User: The target is small ribosomal subunit protein bS18B from Frankia alni, possibly just one domain of it: MRKPKKKVCVFCKDKVEYIDFKDTSLLRKYISDRGKIRARRVSGNCSQHQRDVATAVKNSREMALLPYTASAR

The starting binder is a nanobody: QVQLVESGGGLVQAGGSLRLSCAASGSTSSINIMGWYRQAPGKQRELVAAILSPGNTNYADSVKGRFTISRDNAKNTVYLQMNSLKPGDTAVYYCNLDQPIGHRLIAYWGQGTQVTVSS

This is the structural model for those sequences.
Amino acid sequence: MRKPKKKVCVFCKDKVEYIDFKDTSLLRKYISDRGKIRARRVSGNCSQHQRDVATAVKNSREMALLPYTASAR
Amino acid sequence: QVQLVESGGGLVQAGGSLRLSCAASGSTSSINIMGWYRQAPGKQRELVAAILSPGNTNYADSVKGRFTISRDNAKNTVYLQMNSLKPGDTAVYYCNLDQPIGHRLIAYWGQGTQVTVSS
């Protein structure tokens, strides 16, 4: 029997509403070494929380806590 | 309250292999993120590998193809199989667990285990 594989979004557990852009260790799990945000296929996030992660990464980059894309930094 | 205990570190020659283990105990959620970070002297802590959800993993580019993260959910234990080790892999390796409590993810860290790769 084939069913669509159900994604398990860790943020949906207990309705996590806030993803802290200062939590660089968490955000590092969702970006590549070059700073590109991993696709939902890799992250397992639902669409809403994927957008929340992307917002947190953008804010973190603007505050110089995470790199945009750097060969030297 | 969650406690993480790493094991499996040590000294190994370049090209060798090690397997790290990290057991989580205490009040763990049925849904959580586990991963491995490492920190070499004078450098910032960096992600090595994480299991973000069942079947969804992320690896640092520097370890892809050489390291494999896995977990045993029944034992609440995460593993890192490290093959083809290089001197540049020398670091303290930290186990990490993030789990939802209330409306936030809460992070837990182990005390670290040393991996030293000699040439």
């Amino acid at each position: 029997m084939r069913k669509p594989k159900k994604k398990v979004c860790v943020f949906c557990k207990d309705k996590v509403e806030y993803i802290d852009f200062k939590d660089t260790s968490l955000l590092r799990k969702y970006i590549s070494d070059r700073g590109k945000i991993r696709a939902r296929r890799v992250s397992g996030n639902c669409s809403q929380h994927q957008r929340d992660v992307a917002t947190a990464v953008k804010n973190s980059r603007e505050m110089a806590l995470l790199p945009y894309t750097a060969s030297a930094r | 309250q969650v406690q993480l205990v790493e094991s499996g570190g040590g000294l190994v020659q370049a090209g060798g292999s090690l397997r790290l283990s990290c057991a989580a105990s205490g009040s763990t959620s049925s849904i959580n993120i586990m991963g491995w970070y490492r920190q070499a002297p004078g450098k910032q802590r960096e992600l090595v590998a994480a299991i973000l959800s069942p079947g969804n993993t992320n690896y640092a580019d520097s370890v892809k193809g050489r390291f494999t993260i896995s977990r045993d959910n029944a034992k609440n234990t995460v593993y890192l199989q490290m093959n083809s080790l290089k001197p540049g892999d020398t670091a303290v390796y930290y186990c990490n667990l993030d789990q939802p409590i209330g409306h936030r993810l809460i992070a837990y860290w182990g005390q670290g285990t040393q991996v030293t790769v000699s040439s």

Where do they meet?

Advisor: On a largely helical surface around target Lys29, which binder Tyr37, Asn96, Asp98 and several aliphatic side chains surround. CDR1 lies near target Val10, CDR2 reaches target Arg38 and Val42, and CDR3 follows the target loop from Lys15 to Tyr18. Numbering is sequential along each chain, with no antibody scheme. All structures here are computed, so read every effect on binding as a prediction rather than a measurement.

User: With the starting nanobody as the reference, what do N56D and R104H do?

Advisor: Predicted binding is essentially unchanged, so the reference stays. In CDR2, Asn56 rests against target Val42 and Ser43; aspartate keeps the valine contact and forms a salt bridge with target Lys7. In CDR3, Arg104 lies against target Tyr18, whereas histidine only grazes target Val16. The gain and losses may cancel.

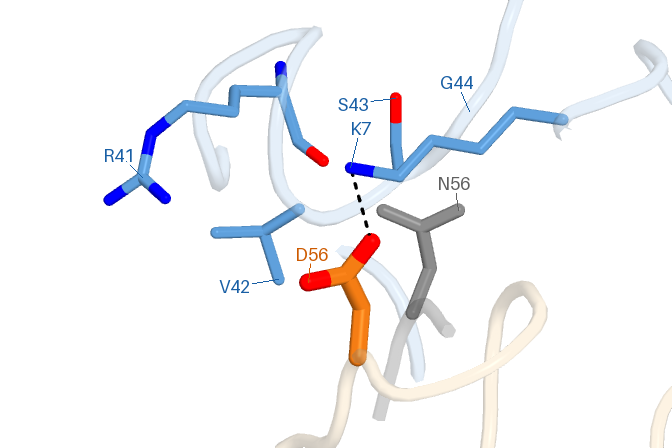
N56D near target Lys7, Val42 and Ser43, with the old side chain gray, the new one orange and target residues blue. In every panel, a dashed line is a polar contact in that particular model; the text goes by what most predictions agree on, which may be fewer bonds.

User: What about I31V, I33Y and L52S?

Advisor: They are predicted to diminish binding greatly. In the reference, CDR1's Ile31 and Ile33 both touch target Val10, while binder Ile33 and Leu52 flank target Lys29. The variant has no reliable placement. Reshaping this nonpolar surface may spoil its fit, but no single change can be blamed.

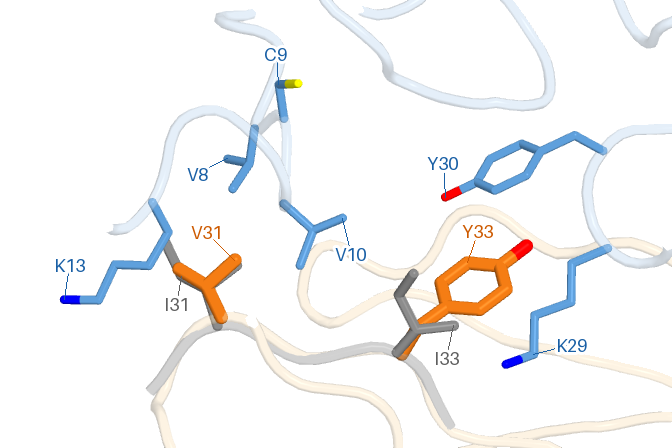
I33Y and I31V overlaid on the reference pose, near target Val8, Val10 and Lys29.

User: And P100Q, I101F and R104K in CDR3?

Advisor: Predicted binding is sharply reduced. Binder Pro100 normally sits against target Val10, Lys13 and Asp14, binder Ile101 skims that aspartate, and binder Arg104 meets target Tyr18. The new contacts are uncertain, though losing proline's rigidity could loosen the loop.

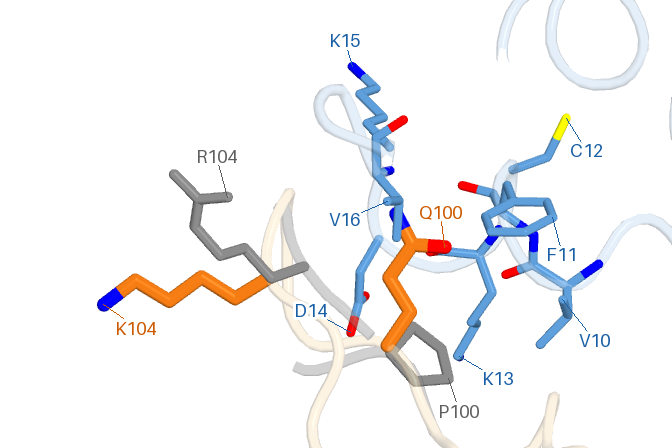
P100Q and R104K on the reference pose, with target Val10 through Val16.

User: What does R104I do alone?

Advisor: It is computed to be strongly unfavorable, and no dependable complex emerges. Arginine's flat, polar end may suit target Tyr18 better than a branched hydrocarbon does. Histidine, tolerated alongside N56D, lacks that contact too, so isoleucine may instead disturb the loop's shape.

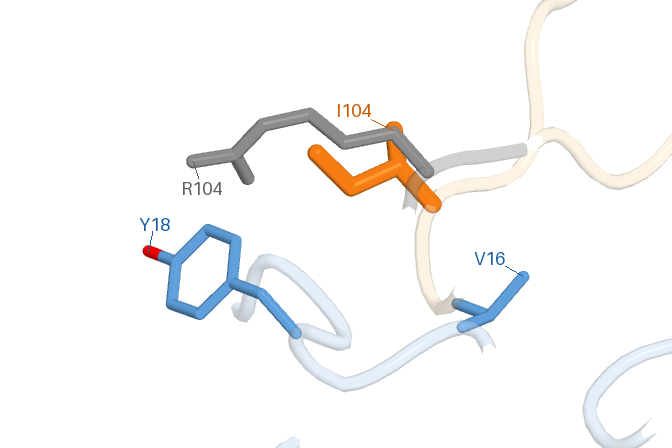
R104I on the reference pose, beside target Val16 and Tyr18.

User: How do D98K and H103N fare?

Advisor: The pair is predicted to be very harmful. Binder Asp98 forms a salt bridge with target Lys29, and binder His103 hydrogen-bonds to the backbone of target Lys15 and Glu17. The variant's position is unresolved. Placing lysine beside lysine plausibly causes repulsion, although H103N may contribute.

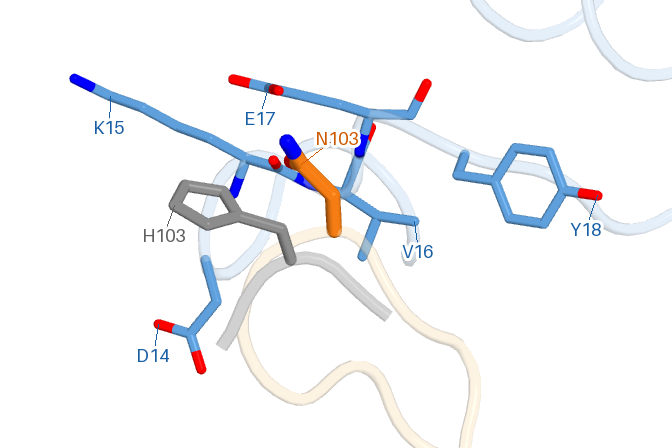
H103N on the reference pose, along target Asp14 through Tyr18.

User: What happens with N32Q and A107I?

Advisor: They are predicted to be harmless, without enough benefit to be kept. CDR1's Asn32 brushes target Val10, while glutamine finds no lasting partner. CDR3's Ile107 reaches target Asp23, which alanine does not, but some packing against target Val8, Val10 and Lys13 disappears elsewhere.

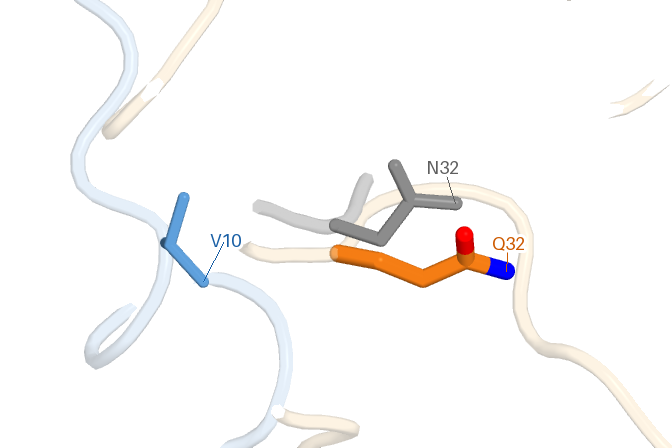
N32Q beside target Val10.

User: What about I33E, N56D and H103Y?

Advisor: Predicted binding is greatly reduced, with no trustworthy pose. Glutamate puts a charge where binder Ile33 lies against target Val10 and Lys29, and tyrosine enlarges the binder residue beside target Lys15. Either could be costly; N56D is less suspect, given its earlier tolerance.

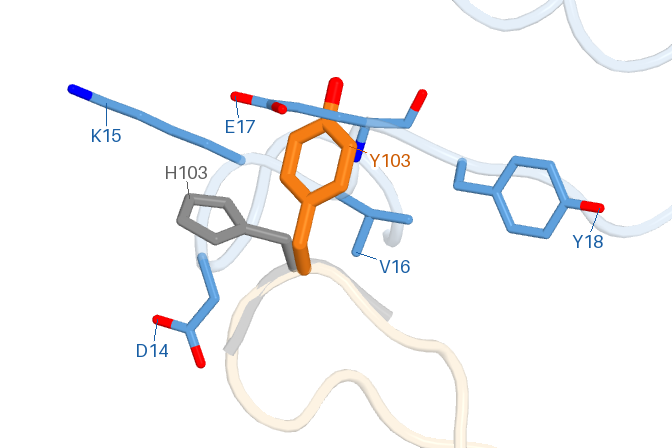
H103Y on the reference pose, near target Lys15, Glu17 and Tyr18.

User: And N56W by itself?

Advisor: This change is computed to be unfavorable. The binder's small, polar Asn56 fits against target Val42 and Ser43. Tryptophan may be too bulky there, though its contacts cannot be assigned reliably.

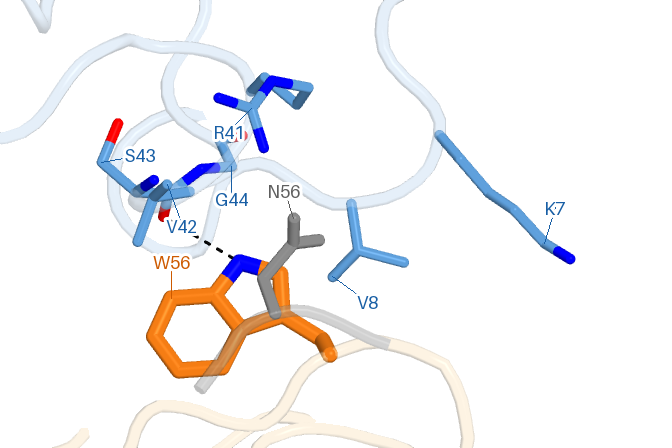
N56W with target Lys7, Val42 and Ser43.

User: What does I101F do alone?

Advisor: Predicted binding is about unchanged, and the reference stands. Binder Ile101 hardly reaches target Asp14, and phenylalanine has no consistent contact. Added contacts elsewhere, with target Gly44 and the Tyr18 backbone, bring no clear benefit. This points toward P100Q or R104K in the earlier triple change.

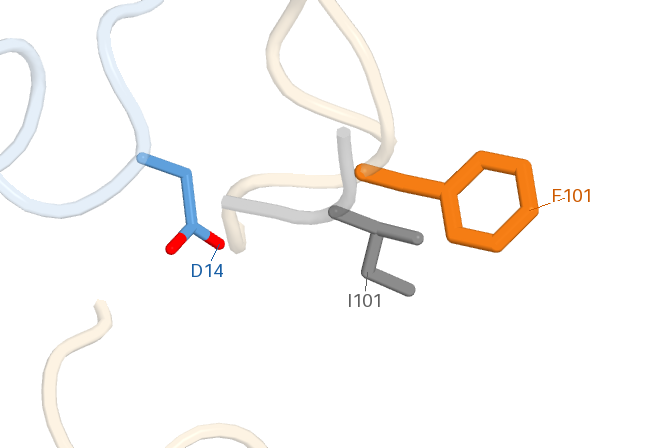
I101F near target Asp14.

User: How about I31V, A50I and T57S?

Advisor: Together they are predicted to diminish binding severely. Binder Ile31 contacts target Val8, Val10 and Lys13; in CDR2, Ala50 abuts target Lys29 and Thr57 grazes target Val42. Isoleucine might crowd Lys29 where alanine fits, but the variant yields no firm arrangement to confirm that.

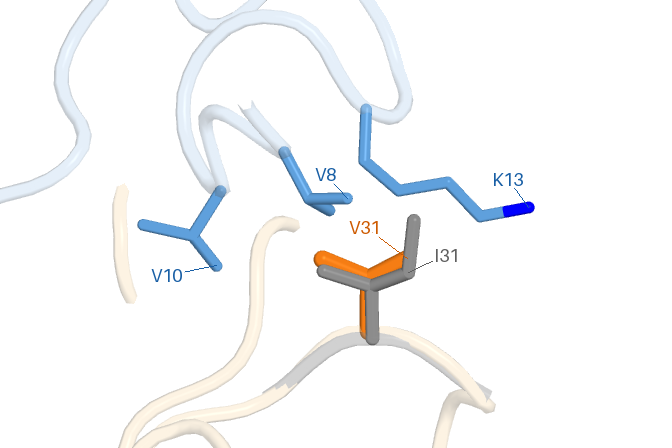
I31V on the reference pose, with target Val8, Val10 and Lys13.

User: What do Y59M and N96Q do?

Advisor: Predicted binding is improved, and this design becomes the reference. CDR2 position 59 only skims target Arg38 with either residue, and CDR3's Gln96 keeps asparagine's hydrogen bond to target Lys29. Binder Asn56 gains contact with target Gly44, while binder Leu105 leaves target Val10. The longer amide may reach the lysine more comfortably, but neither change is isolated.

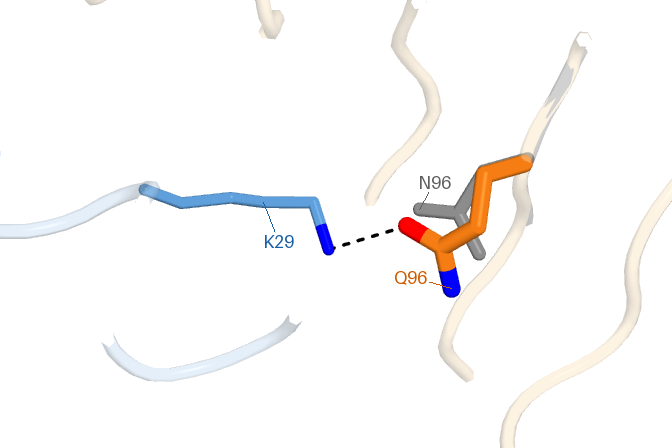
N96Q beside target Lys29.

User: And L52F with N56V in CDR2?

Advisor: That combination is predicted to be harmful. Binder Phe52 touches target Lys29, Tyr30 and Ser43, just as leucine does. Binder Val56 stays against target Val42 and Ser43 but loses the Gly44 contact and the hydrogen bond that asparagine now makes to the target's Arg41 backbone. Losing that polar group may explain the cost.

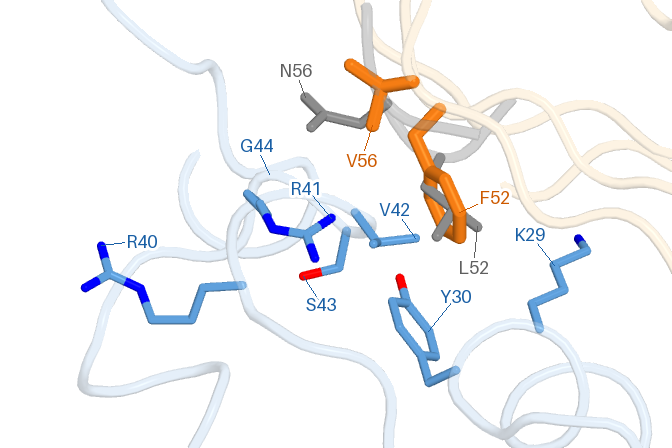
N56V and L52F near target Lys29, Tyr30 and Arg41 through Gly44.

User: What about T57Y?

Advisor: It is predicted to boost binding and joins the reference. Both threonine and tyrosine at this CDR2 position merely brush target Val42, so the contacts do not explain the gain.

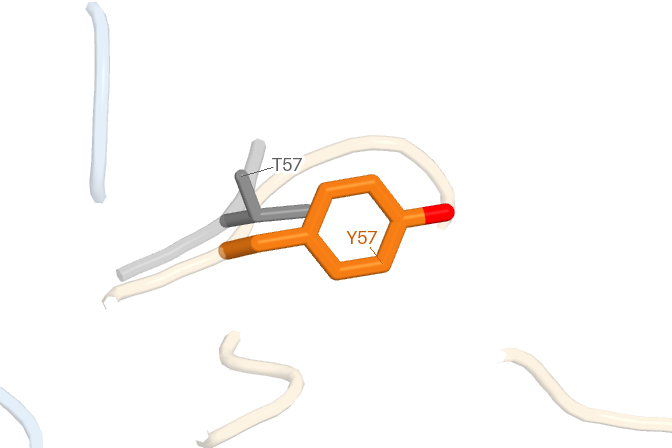
T57Y, with no target residue close enough to be drawn.

User: How do N32H, S53N and D98E fare?

Advisor: They are computed to be highly unfavorable. In the reference, binder Asn32 rests on target Val10, and binder Asp98 pairs with target Lys29. CDR2's Ser53 lies just within reach of target Val8, Val10, Ser43 and Gly44, where a larger residue might not fit. The variant's own contacts remain unresolved.

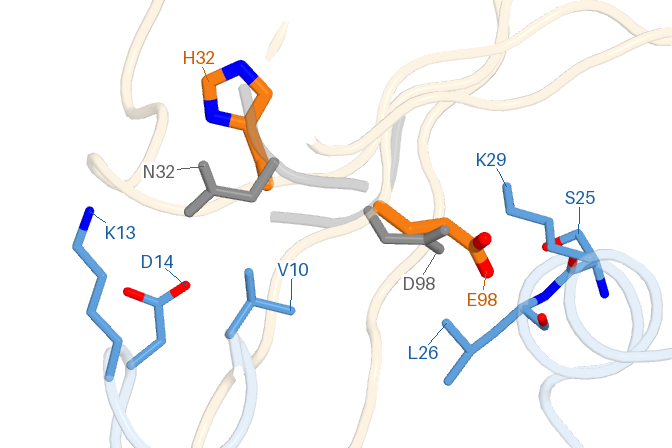
D98E and N32H on the reference pose, near target Val10, Asp14 and Lys29.

User: What about N32H and D98E with Q99L?

Advisor: Predicted binding is improved, making this the reference. Binder His32 keeps target Val10, adds Lys13 and hydrogen-bonds to Asp14. Binder Glu98 trades the salt bridge for a hydrogen bond to target Ser25 and packing against Leu26, despite nearing the like-charged Asp23. Binder Gln96 also bonds to that serine, while position 99 has no steady partner before or after. The comparison casts suspicion on S53N in the previous design, although Q99L could be compensating here.

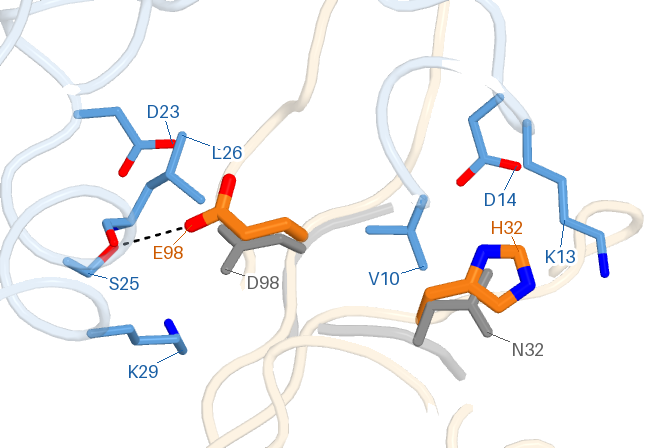
D98E and N32H with target Val10, Lys13, Asp14, Ser25 and Leu26.

User: What do H103N and L105I do?

Advisor: Predicted binding is much reduced, and no convincing pose remains. Binder His103 bonds to the target backbone at Lys15, Glu17 and Tyr18, while binder Leu105 nestles among target Phe11, Val16 and Leu26. Either change could unsettle this stretch of CDR3.

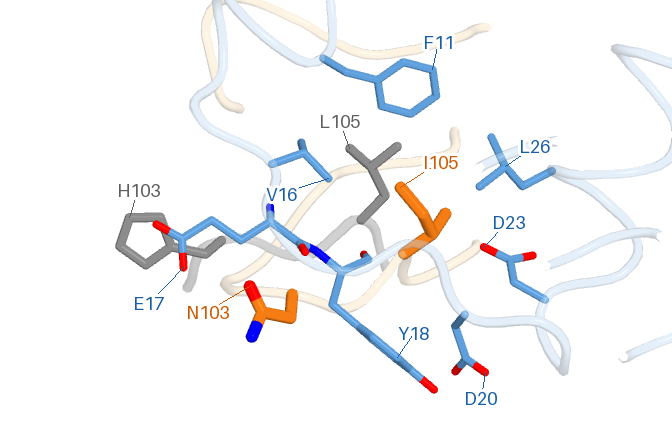
L105I and H103N on the reference pose, near target Phe11, Val16, Glu17 and Leu26.

User: And H32N, Q96N and H103N?

Advisor: These are predicted to be very harmful. The nanobody shifts, and its restored Asn32 and Asn96 hold no steady contacts, giving up hydrogen bonds to target Asp14, Ser25 and Lys29. Binder Asn103 touches target Tyr18 without histidine's backbone bonds. Binder Ile33 also loses target Phe11 and Leu26, and binder Tyr37 its bond to Lys29. The cost cannot be divided among the changes.

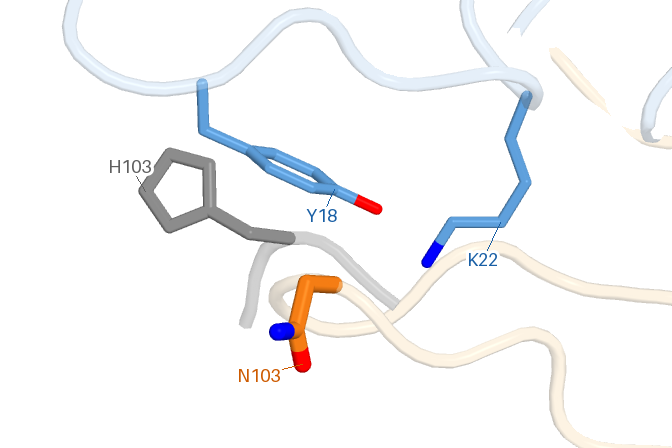
H103N near target Tyr18 and Lys22, with the old binder laid onto the new pose.

User: What does L105I do alone?

Advisor: It is predicted to diminish binding greatly. Leucine's packing among target Phe11, Val16 and Leu26 gives way to an uncertain pose. Isoleucine is the same size but branches nearer the backbone, suggesting that shape matters in this hydrophobic patch. This change could by itself account for the result of pairing it with H103N.

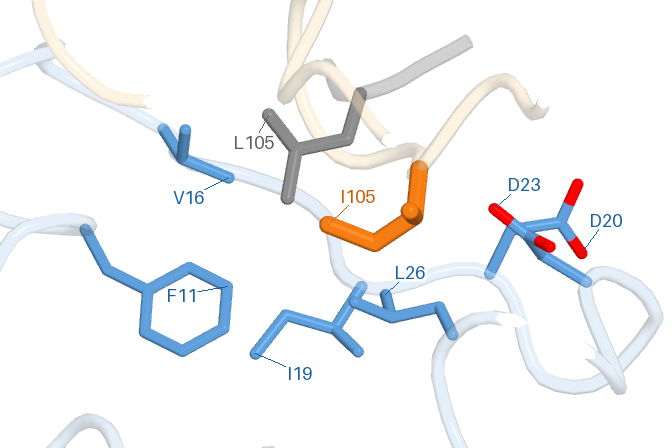
L105I on the reference pose, among target Phe11, Val16 and Leu26.

User: Which design is best overall?

Advisor: The one carrying N32H, T57Y, Y59M, N96Q, D98E and Q99L, with a confidently modeled interface and predicted binding greatly improved over the start: QVQLVESGGGLVQAGGSLRLSCAASGSTSSIHIMGWYRQAPGKQRELVAAILSPGNYNMADSVKGRFTISRDNAKNTVYLQMNSLKPGDTAVYYCQLELPIGHRLIAYWGQGTQVTVSS

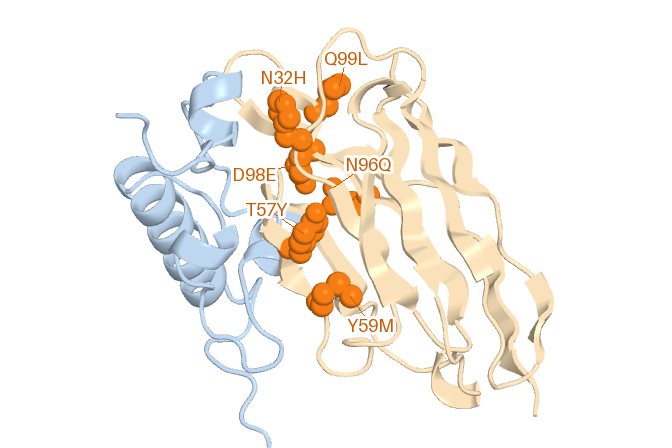
The final complex, with the target pale blue, the binder pale orange and side chains that differ from the start as orange spheres.

User: What does this target want from a binder?

Advisor: The predictions favor a close fit around target Lys29: compact or aliphatic side chains at binder Ile33, Leu47, Ala50 and Leu52, with hydrogen bonds from binder Tyr37, Asn58 and Gln96. They also favor binder His32 reaching target Asp14 and binder Glu98 reaching target Ser25, though these, like Gln96, arrive with other changes. Binder Tyr57 is predicted to help for reasons that remain unclear.

In CDR3, the preference is for leucine at 105 against the target's hydrophobic patch, with His103 running along the target backbone, although that histidine is never changed alone. CDR2 appears to prefer small polar residues at 53 and 56.

The predictions argue most directly against isoleucine at binder positions 104 and 105 and tryptophan at 56. Combined changes also suggest avoiding a positive charge at 98, extra bulk at 50, and charged or aromatic residues at 33.